# Side-chain recognition at a minibinder interface with YbeY

The target is endoribonuclease YbeY from Chloroflexota.

Target sequence: MITIQKSQDNLAEIDLSLIKAAVENTLFYLDQLDVDITIQLTDDREIAELNQTYRGEAKATDVLSFNQDFNDPETGNLYLGDIIISIETAAEQAPDYDLSLDEEIAFLAIHGTLHLSGYDHFEPDEKEEMWKIQDKIFLMTMEQFQEKF

Starting binder sequence: SSEAKKYLEEALEYVEEQEDDLSDEQLEKILKLLEKAAEKAEKEDAGKGTGKMLYILLKIVRRLIKRRNGEGVKEVIKELIEFFLERNYPKQ

Predicted structure:
Amino acid sequence: MITIQKSQDNLAEIDLSLIKAAVENTLFYLDQLDVDITIQLTDDREIAELNQTYRGEAKATDVLSFNQDFNDPETGNLYLGDIIISIETAAEQAPDYDLSLDEEIAFLAIHGTLHLSGYDHFEPDEKEEMWKIQDKIFLMTMEQFQEKF
Amino acid sequence: SSEAKKYLEEALEYVEEQEDDLSDEQLEKILKLLEKAAEKAEKEDAGKGTGKMLYILLKIVRRLIKRRNGEGVKEVIKELIEFFLERNYPKQ
């Protein structure tokens, strides 16, 4: 189950269906069934506090992933963890890429889901493979939403 | 077949011909070929949406280039174009 939460009510209105599809498509691509993930949409201040507390870096970032790996007694699924996304950083980045805010957040959600699933940037071949996978998943997700119309 | 497909195949062949990382000039040429493909697909499409999908591919490639400052993107671009061709212009 994919839960999407906003930390504050005054955050921008976001198309939650696109973000949910992006994460679902990532999990499907990785053949990860019966997992739960929380996406938390927040601001730069809150993500910087989290980054300082858990990573020792007092700066904002676009996305953080916190792997949990425990069984959720309510669903029976494995809880993979939390993905924290700054809407403010995403909004600043999106025009540089000619993306809408929703598209950029979906892209960051794919990236965060890959990290929860064991991908990282330490090894050069893992980094290149992660880039290939995330861009393909994003393309597939966008195709899915174009065809709805 | 279509002109859009021909421009995509030209872009793919151009990427495959390069032995080293892509220079800024080479990246610009790839982007122009993808732009031409998108323009042709938009004119060729009678409700298929391939033109929209080519503009999305173009956005993804631009994002990749900007994020990496043009470095180490050759294989990713190659695989994205191949993936797009397989999904949108399947073999006859």
């Amino acid at each position: 189950m994919i839960t999407i939460q906003k930390s504050q009510d005054n955050l921008a209105e976001i198309d939650l269906s696109l973000i949910k599809a992006a994460v679902e498509n990532t999990l499907f691509y990785l053949d990860q069934l019966d997992v739960d993930i929380t996406i938390q949409l927040t601001d730069d201040r809150e993500i910087a506090e989290l980054n300082q507390t858990y990573r020792g870096e007092a700066k904002a970032t676009d996305v953080l992933s916190f792997n949990q790996d425990f069984n959720d007694p309510e669903t029976g699924n494995l809880y993979l963890g939390d993905i924290i996304i700054s809407i403010e950083t995403a909004a600043e980045q999106a025009p540089d890429y000619d993306l809408s805010l929703d598209e950029e957040i979906a892209f960051l959600a794919i990236h965060g889901t890959l990290h929860l699933s064991g991908y990282d940037h330490f090894e050069p071949d893992e980094k290149e493979e992660m880039w290939k996978i995330q861009d393909k998943i994003f393309l597939m997700t966008m195709e899915q939403f174009q065809e709805k119309f | 077949s279509s002109e859009a497909k021909k421009y995509l195949e030209e872009a793919l062949e151009y990427v495959e011909e390069q032995e080293d990382d892509l220079s800024d000039e080479q990246l610009e040429k790839i982007l122009k070929l993808l732009e031409k493909a998108a323009e042709k697909a938009e004119k060729e499409d009678a409700g298929k949406g391939t033109g929209k999908m080519l503009y999305i591919l173009l956005k993804i490639v631009r994002r990749l280039i900007k994020r990496r400052n043009g470095e180490g993107v050759k294989e990713v671009i190659k695989e994205l174009i191949e993936f797009f061709l397989e999904r949108n212009y399947p073999k006859q």

All structures and binding changes described here are computational predictions, unconfirmed by measurement.

## Along the target helix from Leu139 to Gln146

If you make R87K in this binder, predicted binding to the target goes down. Arg87, on binder helix 4, forms a salt bridge with the target's Glu143, and lysine keeps that bridge. Charge alone therefore seems insufficient, and arginine's longer reach or broader guanidinium group may matter. The starting design remains the baseline.

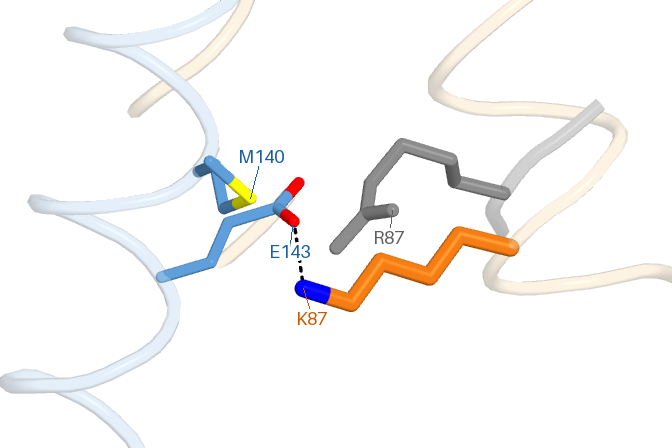
R87K near the target's Met140 and Glu143, with the old side chain gray, the new one orange and target residues blue. Each close-up shows one of several predicted models, with close polar atoms joined by dashes; the description keeps to bonds found in a majority of the models.

Here's the takeaway for M53A: predicted binding improves. Met53, on binder helix 3, lies against the target's Leu139, Glu143 and Gln146, whereas alanine packs only against Glu143. Farther along, the binder's Arg67 gains a salt bridge to the target's Glu104. Removing a long, flexible side chain may let the helix settle more favorably. M53A joins the baseline.

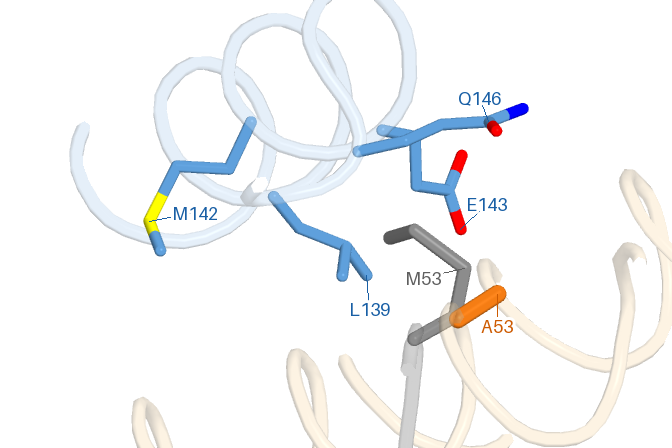
M53A with the target's Leu139, Met142, Glu143 and Gln146.

Seemingly, the R87V mutant's predicted affinity is far lower than the baseline's. Arg87 rests on the target's Met140 while pairing with Glu143. Valine is short, uncharged and less suited to a helix, so it probably serves neither role, although the mutant cannot be placed reliably on the target. Arginine stays.

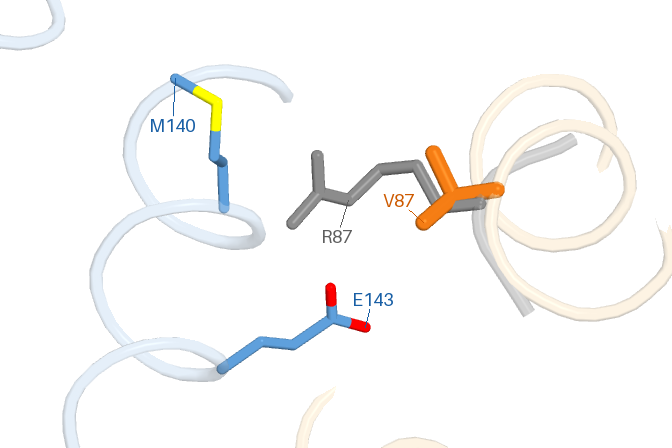
R87V with the target's Met140 and Glu143.

Flag on I56M: a possible loss of predicted affinity. Ile56, on helix 3, touches the target's Met142 and Gln146, but methionine retains only Met142. The binder's Ala53 also loses contact with the target's Glu143, and its Lys59 loses a salt bridge to the target's Glu103. The longer side chain may disturb the seating of its neighbors, and it is not kept.

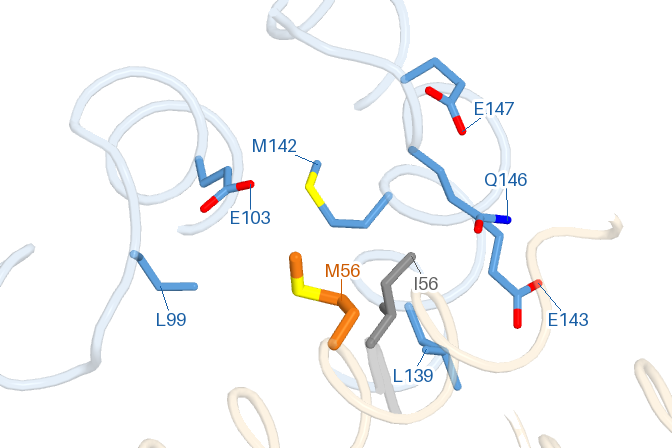
I56M amid target residues including Glu103, Met142, Glu143 and Gln146.

If you make L57H+K66R, predicted binding goes down sharply. In the baseline's helix 3, Leu57 meets the target's Leu139, while Lys66 lies against the target's Asp96 and Tyr97 and hydrogen-bonds to the Asp96 backbone. The mutant yields no dependable bound structure. A polar histidine could spoil the leucine pairing, but this mutant cannot separate the two substitutions. Neither is retained.

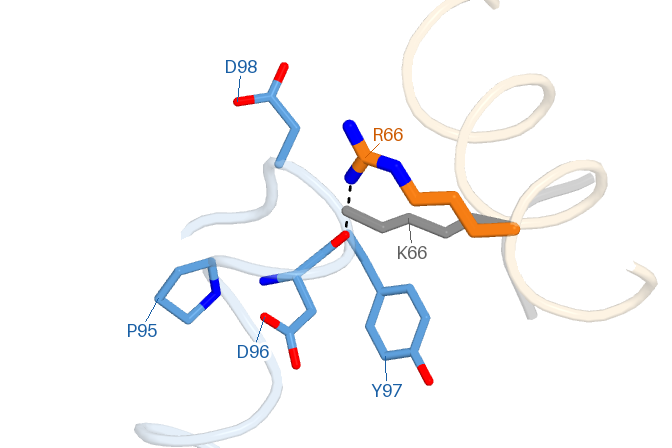
K66R with the target's Pro95, Asp96, Tyr97 and Asp98.

The takeaway for N88F is that predicted binding deteriorates greatly. Asn88, on helix 4, donates a hydrogen bond to the target's Glu143. Phenylalanine cannot do so, and would presumably put a bulky nonpolar ring beside a carboxylate, though its actual placement is uncertain. The baseline keeps asparagine.

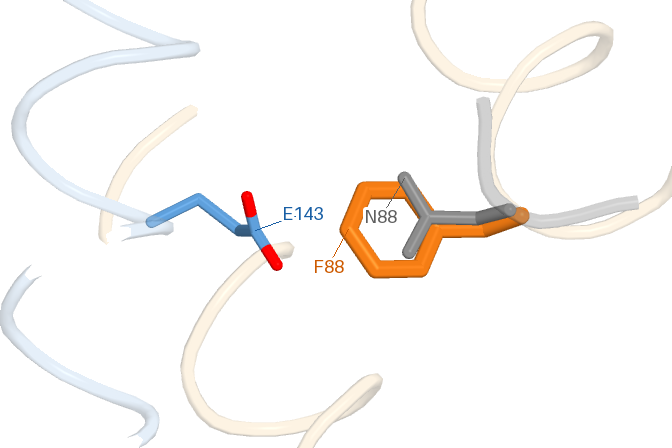
N88F with the target's Glu143.

## Around the target's Trp131 and Asp135

The R68N mutant's predicted affinity appears higher than the baseline's. Both side chains at this helix 3 position lean on the target's Trp131. With asparagine, the binder's Leu64 also reaches that ring and its Glu79 packs against the target's Lys136. Meanwhile, binder Lys59 gives up its bridge to target Glu103, and binder Arg67 leaves target Tyr97 and Glu104.

In the starting model, Arg68 sits near the target's Lys127, so relief of like-charge repulsion is one possible explanation. R68N is carried forward.

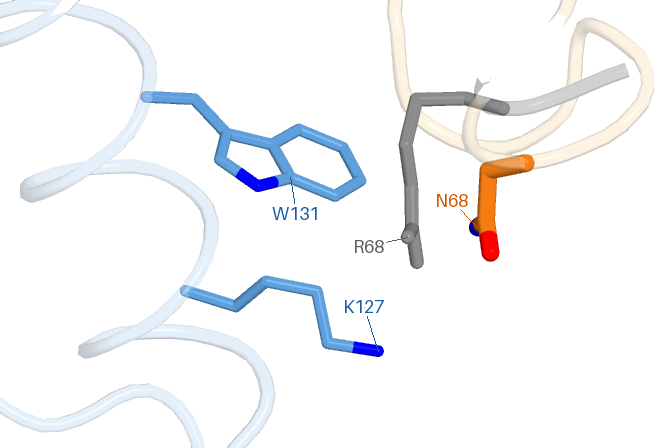
R68N with the target's Lys127 and Trp131.

Flag on I60R+V76I: a possible large loss of predicted affinity. Ile60, on helix 3, fits against the target's Asp135, Phe138 and Leu139, and Val76, on helix 4, against its Trp131 and Lys132. The mutant complex is too uncertain to read contacts from. Forcing a long, charged arginine into a largely nonpolar site is a plausible cause, but extra bulk at position 76 may contribute. Both substitutions are dropped.

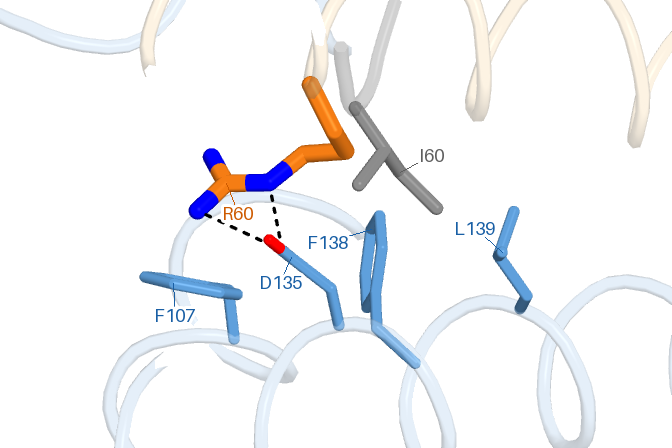
I60R with the target's Phe107, Asp135, Phe138 and Leu139.

If you make L64R+R67D, predicted binding goes up. Beforehand, both helix 3 residues touch the target's Trp131, and Arg67 pairs with its Asp135. Afterward, Arg64 keeps the tryptophan contact and takes over the salt bridge, while Asp67 packs against the target's Tyr97 and hydrogen-bonds to it. Binder Lys66 loses its bond to the backbone of target Asp96, and binder Glu79 its packing against target Lys136.

The pair thus adds a polar contact to tyrosine while leaving Asp135 a partner, though this mutant alone cannot apportion the credit. Both substitutions enter the baseline.

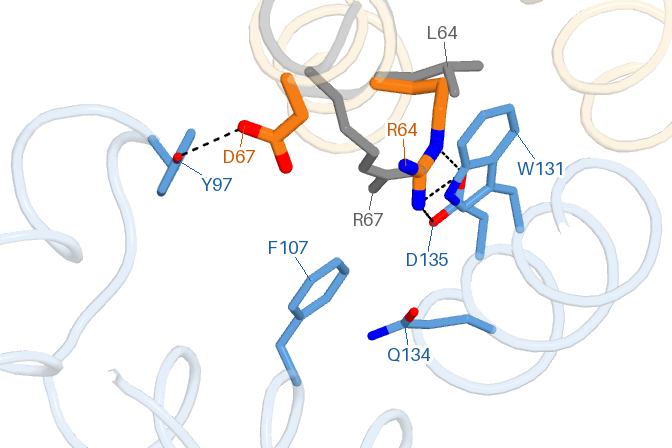
L64R+R67D with the target's Tyr97, Phe107, Trp131, Gln134 and Asp135.

Here's the takeaway for R64E: predicted binding deteriorates. Glutamate still touches the target's Trp131, but now presses a negative charge against its Asp135, where arginine forms a salt bridge. Repulsion is the likely cost. The binder's Gly49 also loses a backbone hydrogen bond to the target's Gln146, while its Lys66 gains packing against the target's Tyr97. Arg64 stays.

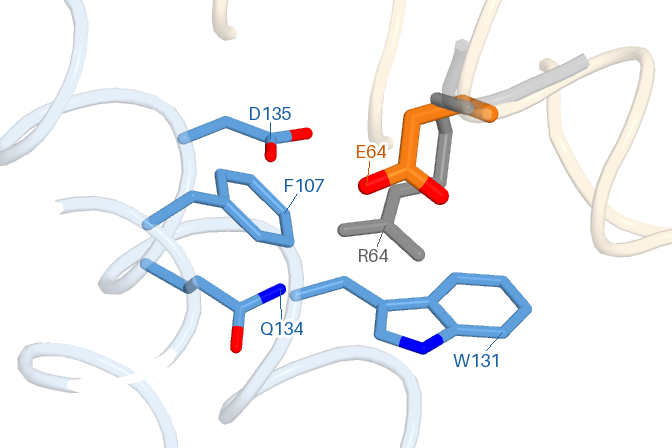
R64E with the target's Phe107, Trp131, Gln134 and Asp135.

Seemingly, the R63G+V76D mutant's computed affinity is far below the baseline's. Arg63, on helix 3, lies across the target's Tyr97 and Phe107 and pairs with its Glu104, whereas glycine only grazes Tyr97. Aspartate at position 76 keeps valine's contact with the target's Lys132 but loses Trp131, and binder Glu75 parts from target Glu128.

Both substitutions give up contact with aromatic rings, and glycine may also loosen the helix, so either could account for the loss. Neither is kept.

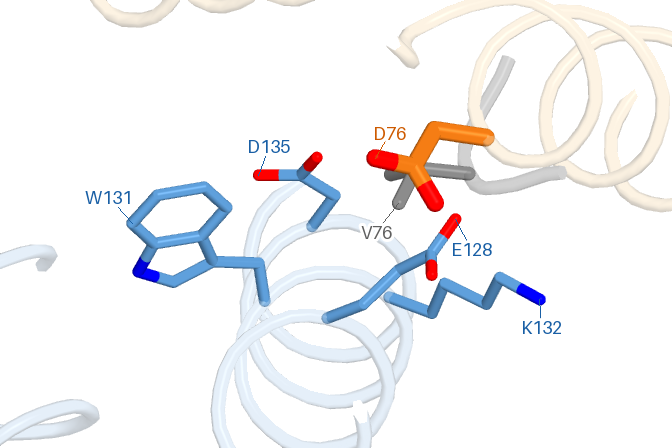
V76D with the target's Glu128, Trp131, Lys132 and Asp135.

## The contact face of binder helix 3

Flag on K66R: possibly no change in predicted affinity. Lys66 now only brushes the target's Asp96 and Tyr97. Arginine packs against Asp96 and forms a salt bridge with it, perhaps worth little in competition with water. This tolerance points to L57H as the cause of the earlier L57H+K66R loss, although the baseline has since changed. Lysine remains.

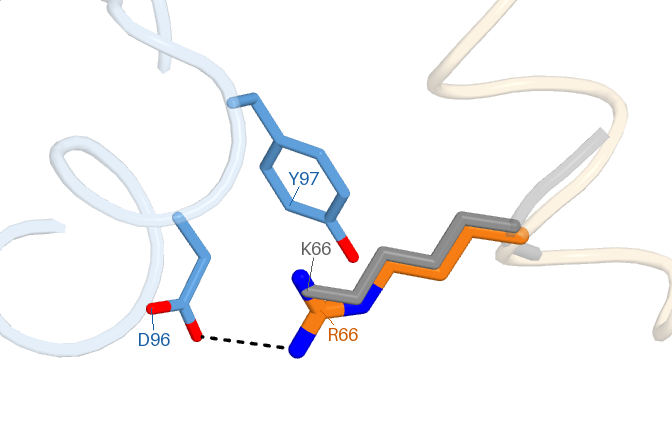
K66R with the target's Asp96 and Tyr97.

If you make I60L, predicted binding stays about the same. Leucine preserves isoleucine's contacts with the target's Asp135, Phe138 and Leu139 and adds Phe107. Other contacts are traded: binder Arg64 gains a hydrogen bond to target Gln134, for example, while binder Val76 leaves target Lys132. The site seems to accept either nonpolar isomer, and the baseline keeps Ile60.

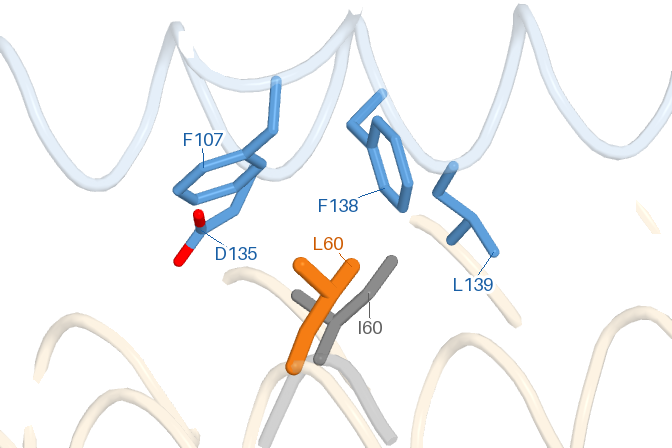
I60L with the target's Phe107, Asp135, Phe138 and Leu139.

The takeaway for I56V+E75L is that predicted binding holds steady. Valine, like isoleucine, meets the target's Leu139 and Met142, suggesting that a compact, branched side chain fits better here than methionine. On helix 4, leucine touches the target's Glu128 just as Glu75 does, with no evident benefit from removing the charge. Offsetting effects cannot be excluded, and neither substitution is adopted.

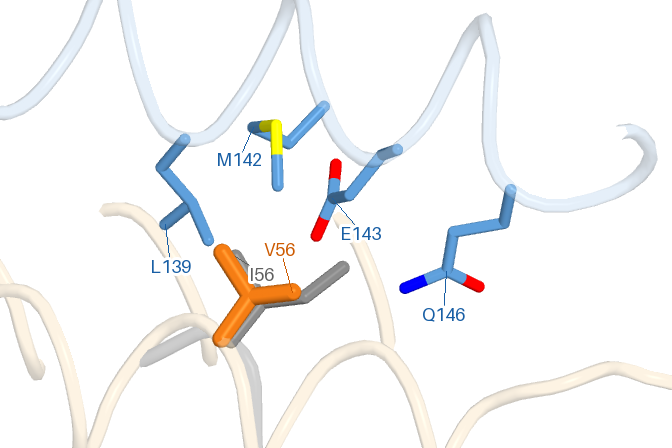
I56V with the target's Leu139, Met142, Glu143 and Gln146.

The K59L mutant's predicted affinity appears about equal to the baseline's. Lys59 engages Asp98, in a target loop, through packing, a salt bridge and a hydrogen bond to its backbone. Leucine keeps only the packing, and the bond from binder Gly49 to target Gln146 also disappears. The contacts do not explain why these losses cost so little. The baseline is unchanged.

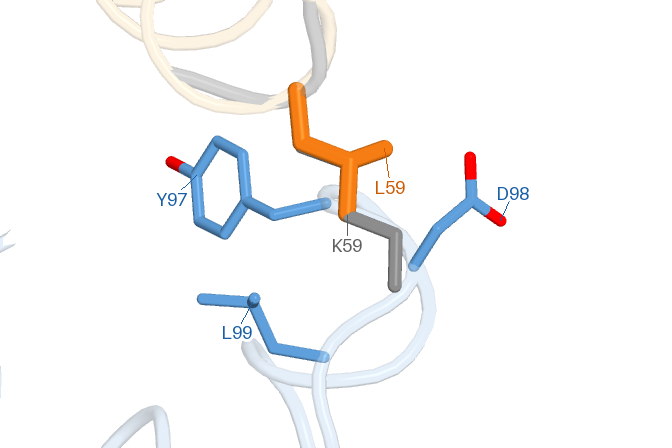
K59L with the target's Tyr97, Asp98 and Leu99.

Flag on R64L: possibly no effect on predicted affinity. Leucine holds the contact with the target's Trp131 but cannot bridge to Asp135. The binder's Asn68 exchanges its packing for hydrogen bonds to the target's Lys127 and Trp131, while its Gly49 and Ala53 lose backbone bonds to the target's Gln146.

Because this mutant restores Leu64 and retains Asp67, it suggests that R67D supplies most of the gain from L64R+R67D. The baseline keeps Arg64.

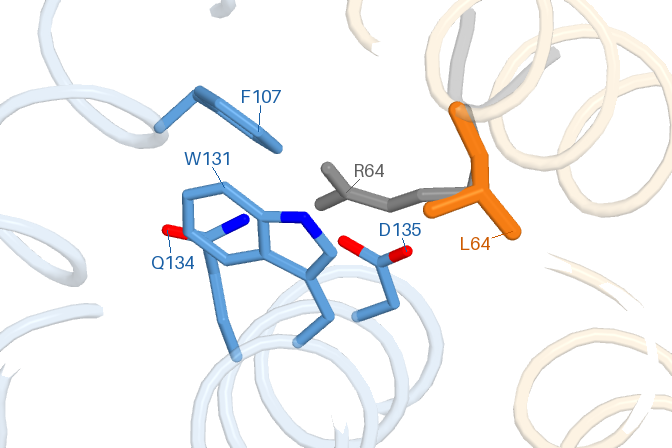
R64L with the target's Phe107, Trp131, Gln134 and Asp135.

## The interface as a whole

The best design carries M53A+L64R+R67D+R68N. It is predicted to bind far better than the starting design, and its interface is modelled with confidence.

Final binder sequence: SSEAKKYLEEALEYVEEQEDDLSDEQLEKILKLLEKAAEKAEKEDAGKGTGKALYILLKIVRRRIKDNNGEGVKEVIKELIEFFLERNYPKQ

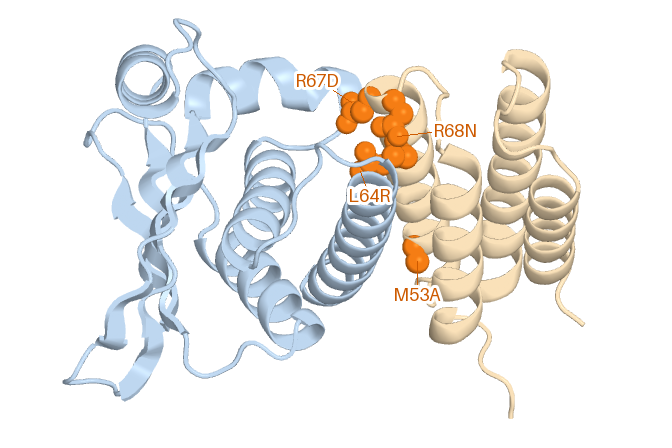
The final complex, with the target pale blue, the binder pale orange and side chains that differ from the start as orange spheres.

The predictions favor a nonpolar center against the target's Phe138, Leu139 and Met142. The binder supplies it with isoleucine or leucine at position 60 and isoleucine or valine at 56, flanked by a small alanine at 53. Its Leu80, Phe83 and Phe84 also cover the target's Leu139, although no mutant tests them.

Around this center, the favored polar residues are binder Arg87 and Asn88 for the target's Glu143, binder Asp67 for its Tyr97, and asparagine over arginine at binder position 68, beside its Trp131. The binder's Leu57, Arg63 and Val76 seem worth preserving, with the caveat that each is changed only in a double mutant. Positions 59, 66 and 75 tolerate the alternatives tried, and position 64 accepts arginine or leucine, so an extra salt bridge need not improve predicted binding.

The predictions disfavor methionine at binder positions 53 and 56, a negative charge at 64 beside the target's Asp135, lysine or valine at 87, an aromatic ring at 88 and, less certainly, a charged side chain at 60 in the nonpolar center.